# Binder edits at the helical face of a DUF7793 protein

The binder covers a surface formed by two helical stretches and an adjoining loop of a DUF7793 domain-containing protein from Chloroflexota. Nonpolar and aromatic side chains lie there among lysines and arginines.

Target sequence: MAYELEMRDDGILRMAFIGDMDQQDLEAFRQEFDPFLESATEAEPLRVLVDGSRSGKYTSGARKIFVDLYRSLKIGNVALVAAPRYSRVLVGFVLKATGRDNIHLFDSEEEGLAWLRGES

The starting design is a 94-residue minibinder that meets this surface with its first two helices: DDLLDFEFRFLAGVARRAIRRARRRIRRIRRGGGGDSDDRDRLRDLVELLADLLDELADVKRELKRKGRLTRDVREAYEIIKDLIEEVKDKARQ

All structures and outcomes are computed from models of the interface, and none is measured. Each candidate is compared with the reference, the best design so far. Edits are always to the binder, and three-letter names denote target residues unless marked as the binder's.

## The two contact helices

The first candidate changes phenylalanine 10 to leucine, aspartate 52 to tyrosine and valine 60 to proline. The phenylalanine rests on Gly92 and Phe93, the aspartate pairs with Lys57 and touches Tyr86, and the valine grazes Ser60 and Arg63. Predicted binding is far weaker, and the binder cannot be placed reliably. A lost ring, a lost salt bridge and a helix-breaking proline could each contribute.

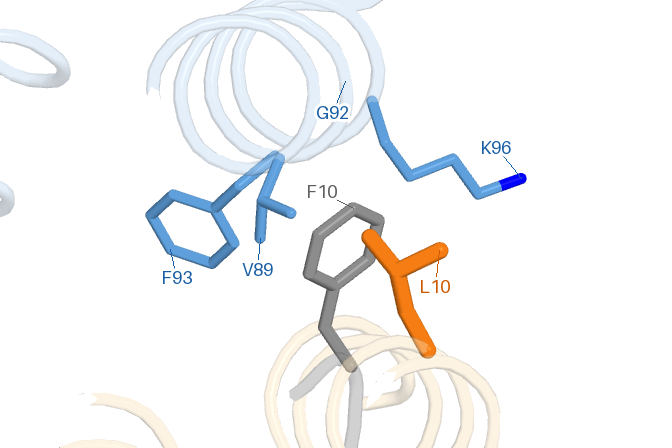
Phenylalanine 10 to leucine near Gly92 and Phe93, with the old side chain gray, the new one orange and target residues blue. Throughout, dashed lines are the polar contacts of just the one model drawn; the discussion ignores those that don't recur across predictions.

Leucine 3 to phenylalanine alters a contact with Lys64 and Val67. It comes with valine 14 to alanine and glutamate 63 to asparagine, which only brush Val89 and Ser60, respectively. Predicted binding is essentially unchanged, so the starting design stays. The new ring also reaches Phe93, but any benefit is either small or offset by the other edits.

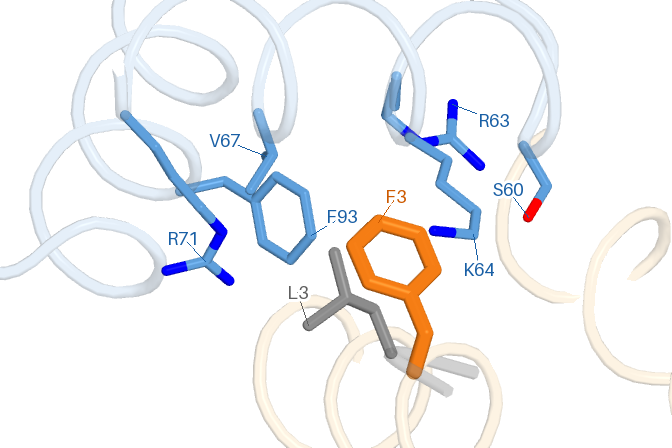
Leucine 3 to phenylalanine among Lys64, Val67 and Phe93.

Leucine 3 to phenylalanine is next combined with glutamate 7 to aspartate and aspartate 59 to glutamate. The old glutamate touches Ser60 and Phe93 and pairs with Arg63, while the old aspartate hydrogen-bonds to the Ser60 backbone. This set is predicted to improve binding and becomes the reference. The ring meets Arg63, Lys64 and Phe93, and binder Asp7 keeps the salt bridge while hydrogen-bonding to Ser60. Position 59 loses steady contact, but binder Val14 settles against Val89. A closer fit of the first helix may explain the gain.

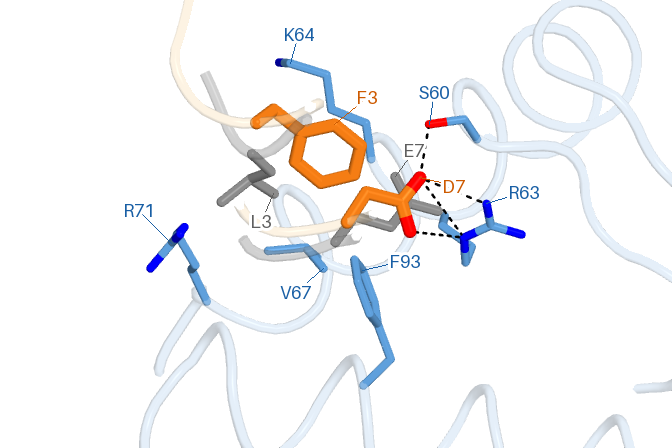
Leucine 3 to phenylalanine and glutamate 7 to aspartate beside Ser60, Arg63, Lys64 and Phe93.

The next edits are leucine 4 to phenylalanine at the fringe of Ser60, phenylalanine 10 to asparagine against Gly92, Phe93 and Lys96, and leucine 49 to phenylalanine against Arg85. They are expected to hurt severely, and no dependable arrangement emerges. A small polar amide probably covers the Phe93 surface poorly, though the added rings may also interfere.

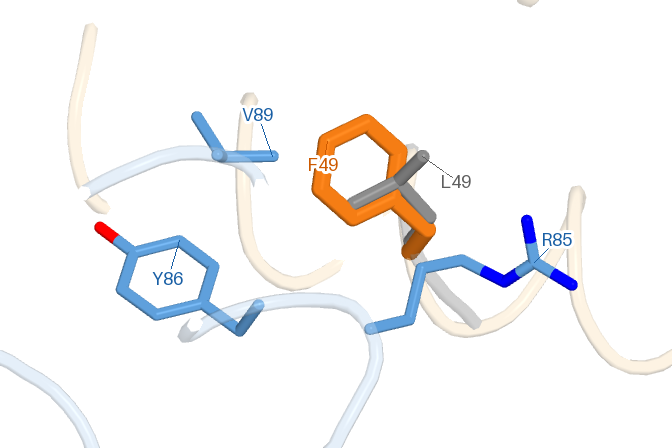
Leucine 49 to phenylalanine near Arg85, Tyr86 and Val89, overlaid on the reference pose.

Phenylalanine 3 to aspartate replaces the ring touching Arg63, Lys64 and Phe93. Alongside it, glycine 35 to asparagine alters a loop with no steady contact, and glutamate 56 to glutamine neutralizes a partner of Arg63. The candidate comes out far behind in the prediction, its position uncertain. Despite the positive neighbors, a carboxylate likely suits the nonpolar contacts at position 3 poorly.

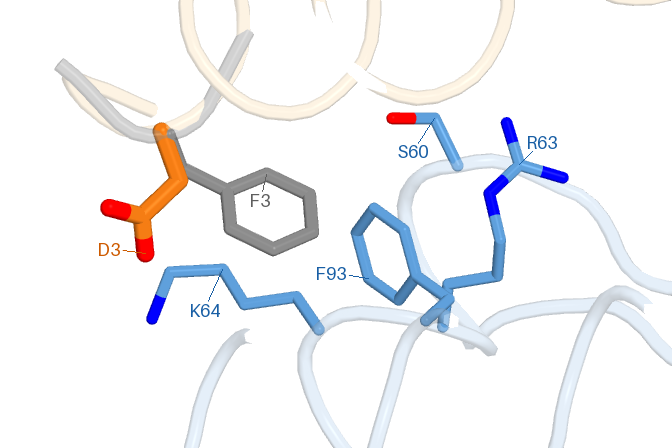
Phenylalanine 3 to aspartate near Arg63, Lys64 and Phe93, overlaid on the reference pose.

Aspartate 7 to glutamate restores the original residue beside Ser60, Arg63 and Phe93. Leucine 11 to phenylalanine enlarges a side chain that just reaches Arg63 and Val89, and leucine 84 to lysine lies off the interface in the third helix. Predicted binding is stronger, and all three edits carry forward. The new ring lies against Arg63 and Val89, plausibly filling space that leucine leaves open. Position 7 keeps its polar bonds, binder Phe3 gains Val67, and binder Glu59 engages Thr59 and the Ser60 backbone.

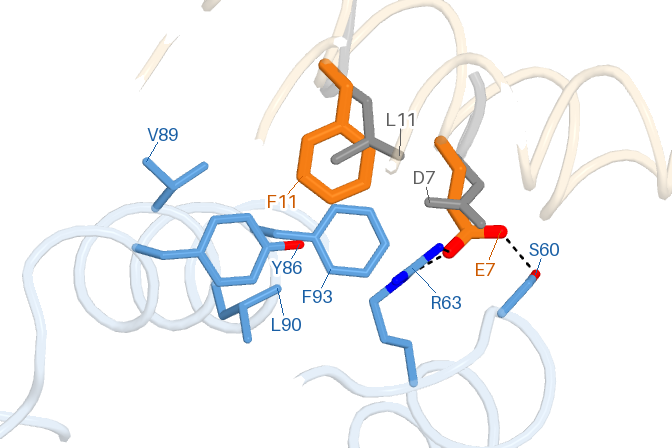
Aspartate 7 to glutamate and leucine 11 to phenylalanine near Ser60, Arg63, Val89 and Phe93.

## Around Ser60 and Arg63

Three edits fall on the second helix: leucine 49 to tyrosine, aspartate 52 to glutamate and glutamate 59 to leucine. The old leucine skims Val89, the aspartate meets Lys57 and Tyr86, and the glutamate engages Thr59, the Ser60 backbone and Arg63. Together they are predicted to impair binding sharply. The tyrosine reaches Arg85 and Val89, but position 59 disengages, position 52 loses Tyr86 and its Lys57 salt bridge, and binder Asp45 no longer pairs with Arg85. The lost polar bonds probably outweigh the added packing.

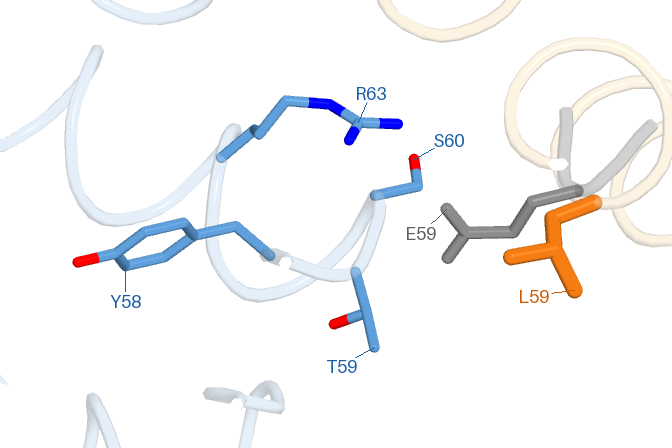
Glutamate 59 to leucine beside Thr59, Ser60 and Arg63.

Glutamate 7 to glutamine and glutamate 59 to aspartate alter partners of Ser60 and Arg63, while phenylalanine 11 to leucine removes the ring on Arg63 and Val89. Predicted binding is much weaker. The glutamine offers Arg63 a hydrogen bond in place of a salt bridge, and the leucine makes only glancing contact. Because the aspartate still bonds to Ser60 and Arg63, the first-helix edits are the likelier causes.

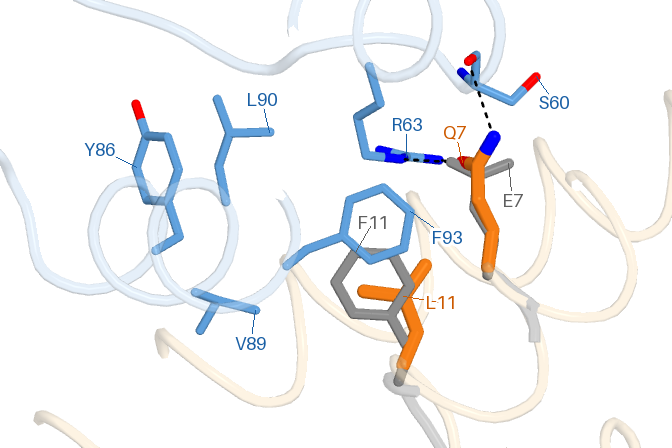
Glutamate 7 to glutamine and phenylalanine 11 to leucine near Ser60, Arg63 and Val89.

Another candidate joins phenylalanine 3 to tryptophan, leucine 4 to phenylalanine and phenylalanine 11 to methionine. Position 3 touches Lys64, Val67 and Phe93, position 4 grazes Ser60, and position 11 meets Arg63 and Val89. The combination is predicted to diminish binding. Yet the tryptophan adds Arg63, the new phenylalanine presses on Ser60, and the methionine keeps both partners. The contacts do not explain the decline.

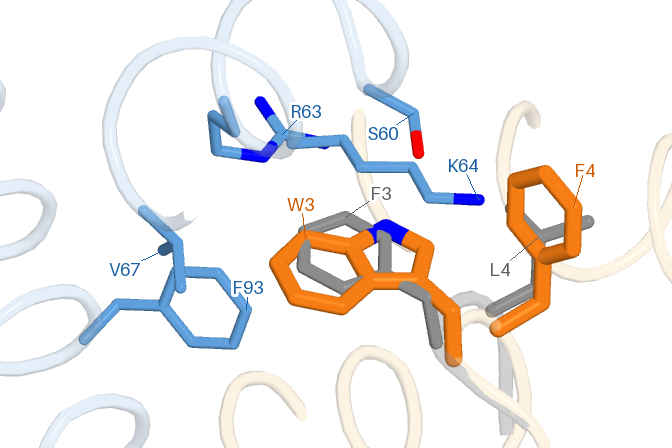
Phenylalanine 3 to tryptophan and leucine 4 to phenylalanine near Ser60, Arg63, Lys64 and Phe93.

Phenylalanine 3 to methionine exchanges the same ring for a flexible chain. Glutamate 7 to isoleucine and aspartate 55 to tryptophan replace acids paired with Arg63 and Lys57, respectively. The candidate falls far behind in the prediction and has no trustworthy placement. Neither nonpolar replacement can form a salt bridge, which may leave those positive groups poorly compensated.

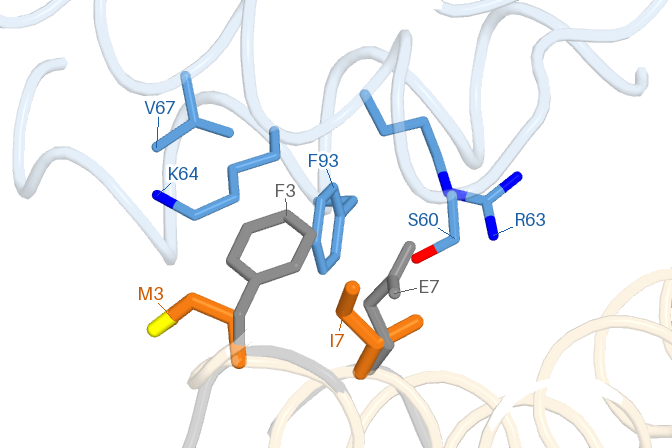
Phenylalanine 3 to methionine and glutamate 7 to isoleucine near Arg63, Lys64 and Phe93, overlaid on the reference pose.

## The Phe93 patch and its charged borders

Phenylalanine 3 to asparagine is tested with phenylalanine 6 to arginine and aspartate 45 to tyrosine. Both rings touch Phe93, the second also meeting Lys96 and Ala97, and the aspartate pairs with Arg85. These edits are expected to hurt greatly, and the model finds no convincing complex. Stripping nonpolar cover from Phe93 while bringing a positive charge near Lys96 is a plausible cause.

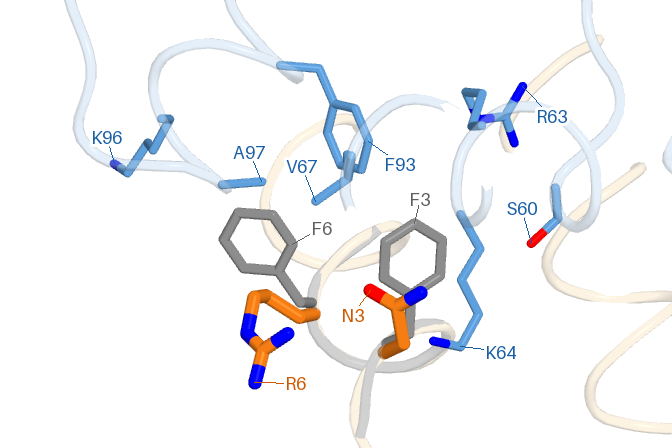
Phenylalanine 3 to asparagine and phenylalanine 6 to arginine near Phe93, Lys96 and Ala97, overlaid on the reference pose.

Phenylalanine 3 to leucine returns the starting residue to the site on Lys64, Val67 and Phe93. Glutamate 48 to arginine and aspartate 55 to alanine remove partners of Arg85 and Lys57, respectively. Predicted binding is weaker. The leucine retains only Val67, the arginine makes no lasting contact, the alanine scarcely reaches Lys57, and binder Asp45 loses its bridge to Arg85. Reduced packing and poorer charge matching may share the blame.

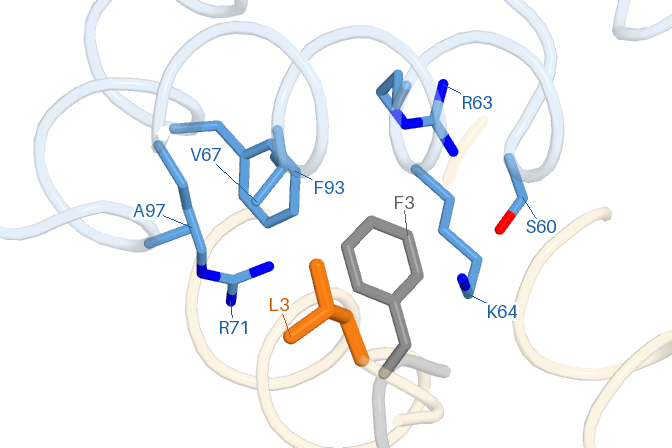
Phenylalanine 3 to leucine among Lys64, Val67 and Phe93.

Phenylalanine 11 to glycine and valine 14 to asparagine alter residues lying on Val89, the former also on Arg63. Aspartate 55 to glutamine neutralizes a partner of Lys57. The set is predicted to impair binding heavily, leaving the binder's location unresolved. Val89 presumably loses nonpolar cover, and glycine may also loosen the helix.

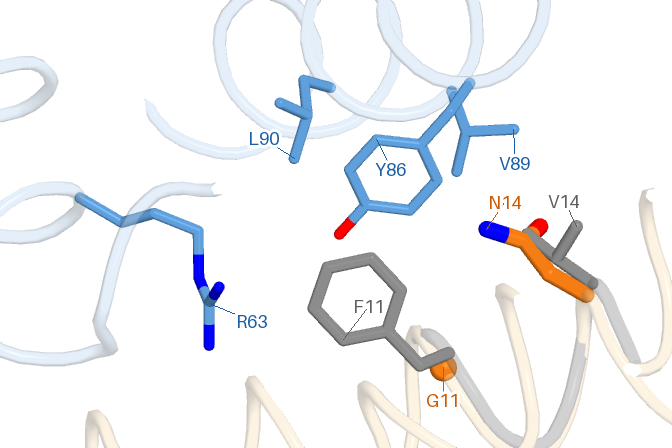
Phenylalanine 11 to glycine and valine 14 to asparagine near Arg63 and Val89, overlaid on the reference pose.

Phenylalanine 3 to histidine, phenylalanine 10 to isoleucine and phenylalanine 11 to asparagine then change rings that together span Arg63, Lys64, Val67, Val89, Gly92, Phe93 and Lys96. Predicted binding is far weaker, without a credible docked structure. The smaller or more polar replacements probably cannot reproduce that broad contact, although their individual effects are unknown.

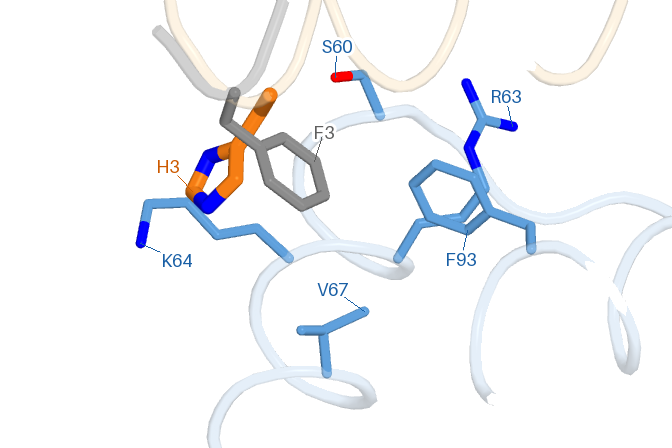
Phenylalanine 3 to histidine near Lys64, Val67 and Phe93, overlaid on the reference pose.

## Arg85, Tyr86 and the neighboring surface

Arginine 42 to aspartate and lysine 67 to alanine change residues with no steady target contact. Glutamate 56 to valine replaces an acid that pairs with Arg63 and both touches and hydrogen-bonds to Tyr86. This candidate is predicted to boost binding and becomes the reference. The new aspartate pairs with Arg85 as binder Asp45 lets go, the valine keeps nonpolar contact with Tyr86, and binder Phe11 gains Phe93. The alanine remains off the interface, and binder Arg21 sits near the like-charged Arg85. Removing positive charge opposite a basic surface, together with closer packing, may outweigh the bonds lost at position 56.

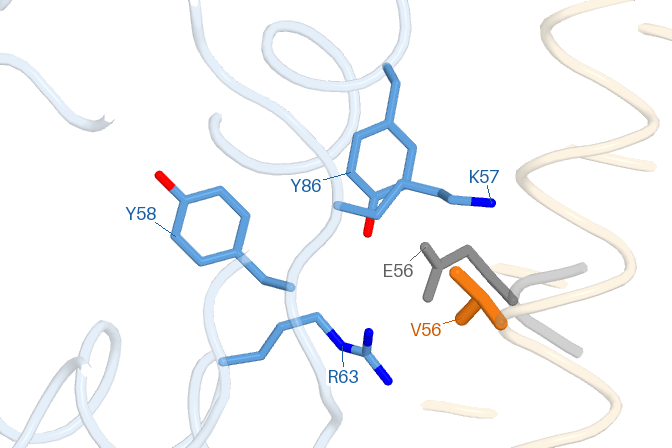
Glutamate 56 to valine beside Arg63 and Tyr86.

Glutamate 7 to aspartate and glutamate 59 to threonine shorten side chains bonded to Ser60 and Arg63. Phenylalanine 11 to asparagine replaces the ring on Arg63, Val89 and Phe93. The result is much weaker predicted binding and no settled placement. Aspartate is tolerated at position 7 in an earlier reference, so the lost ring and the lost charge at position 59 are more suspect.

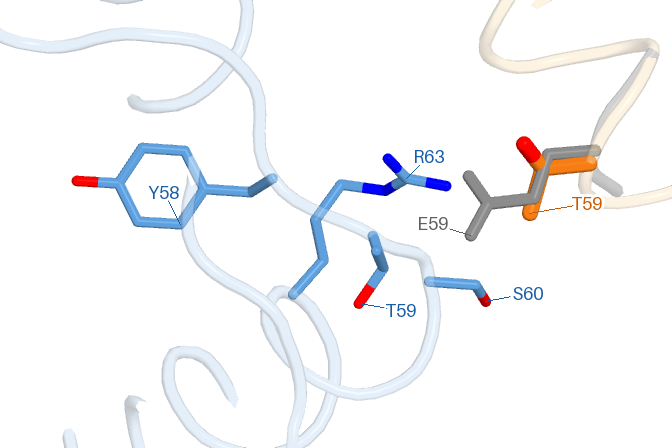
Glutamate 59 to threonine near Thr59, Ser60 and Arg63, overlaid on the reference pose.

Phenylalanine 3 to tyrosine and phenylalanine 10 to tyrosine add hydroxyls to rings touching Phe93, while glutamate 59 to aspartate shortens the acid at Thr59, Ser60 and Arg63. Predicted binding stays about level, and the reference is retained. Both rings keep their partners, and binder Tyr10 adds a hydrogen bond to the Phe93 backbone. The aspartate keeps its polar bonds but loses packing against Thr59 and Ser60. Preserving ring shape and charge seems sufficient here.

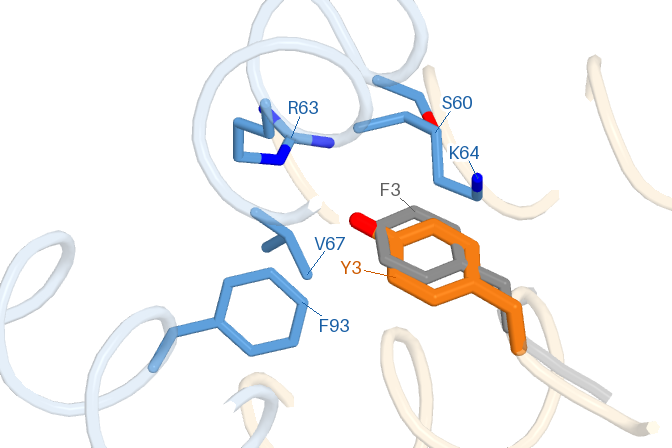
Phenylalanine 3 to tyrosine among Lys64, Val67 and Phe93.

Phenylalanine 11 to proline, leucine 46 to tyrosine and valine 56 to isoleucine alter the contact with Arg63, Val89 and Phe93, a faint one with Arg85, and the one with Tyr86, respectively. The candidate comes out far behind in the prediction and cannot be positioned with confidence. Proline is the likeliest cause, since it removes the ring and disrupts backbone hydrogen bonding within a helix.

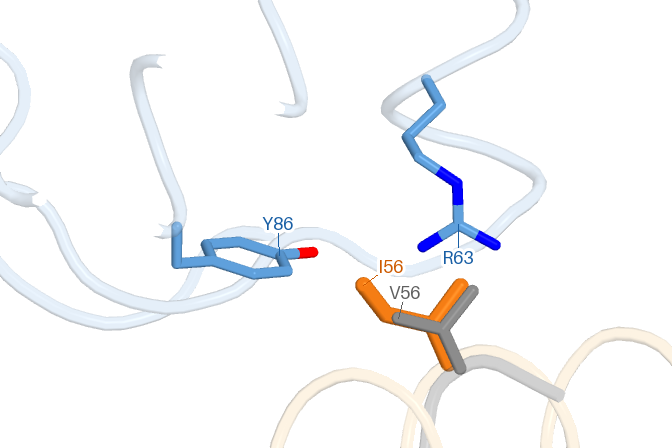
Valine 56 to isoleucine near Arg63 and Tyr86, overlaid on the reference pose.

## What the target favors

The best design is the reference that introduces aspartate 42, valine 56 and alanine 67. It also carries forward phenylalanines 3 and 11, glutamate 59 and lysine 84. Its interface is modelled confidently, and its predicted binding is far stronger than that of the starting design.

Final sequence: DDFLDFEFRFFAGVARRAIRRARRRIRRIRRGGGGDSDDRDDLRDLVELLADLLDVLAEVKRELKRAGRLTRDVREAYEIIKDKIEEVKDKARQ

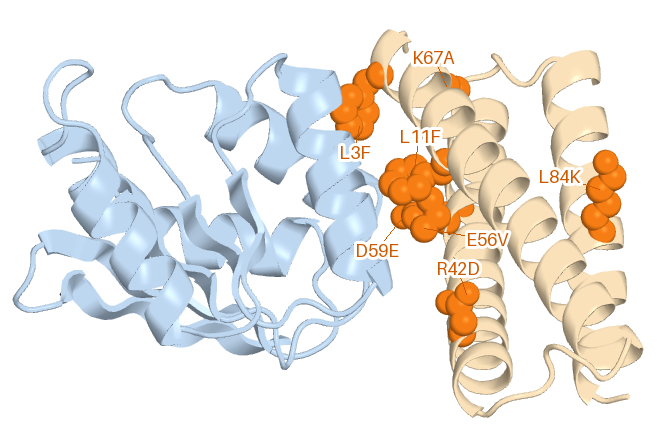
The final complex, with the target pale blue, the binder pale orange and side chains that differ from the start as orange spheres.

Since edits come in groups, individual preferences remain inferences. The predictions favor aromatic rings at binder positions 3, 6, 10 and 11, gathered around Phe93 and extending to Val67, Val89 and Lys96. Phenylalanine serves at all four, and tyrosine appears tolerated at 3 and 10. Aliphatic residues at 14, 49 and 56 cover Val89, Arg85 and Tyr86, respectively.

Around this core, the predictions favor acids: positions 7 and 59 for Ser60 and Arg63, positions 52 and 55 for Lys57, and position 42 for Arg85. Not every salt bridge is needed, as valine 56 shows. The models disfavor small or polar replacements for the rings, neutralizing the acids at 7, 55 or 59, adding positive charge opposite the basic residues, and placing proline or glycine within the contact helices.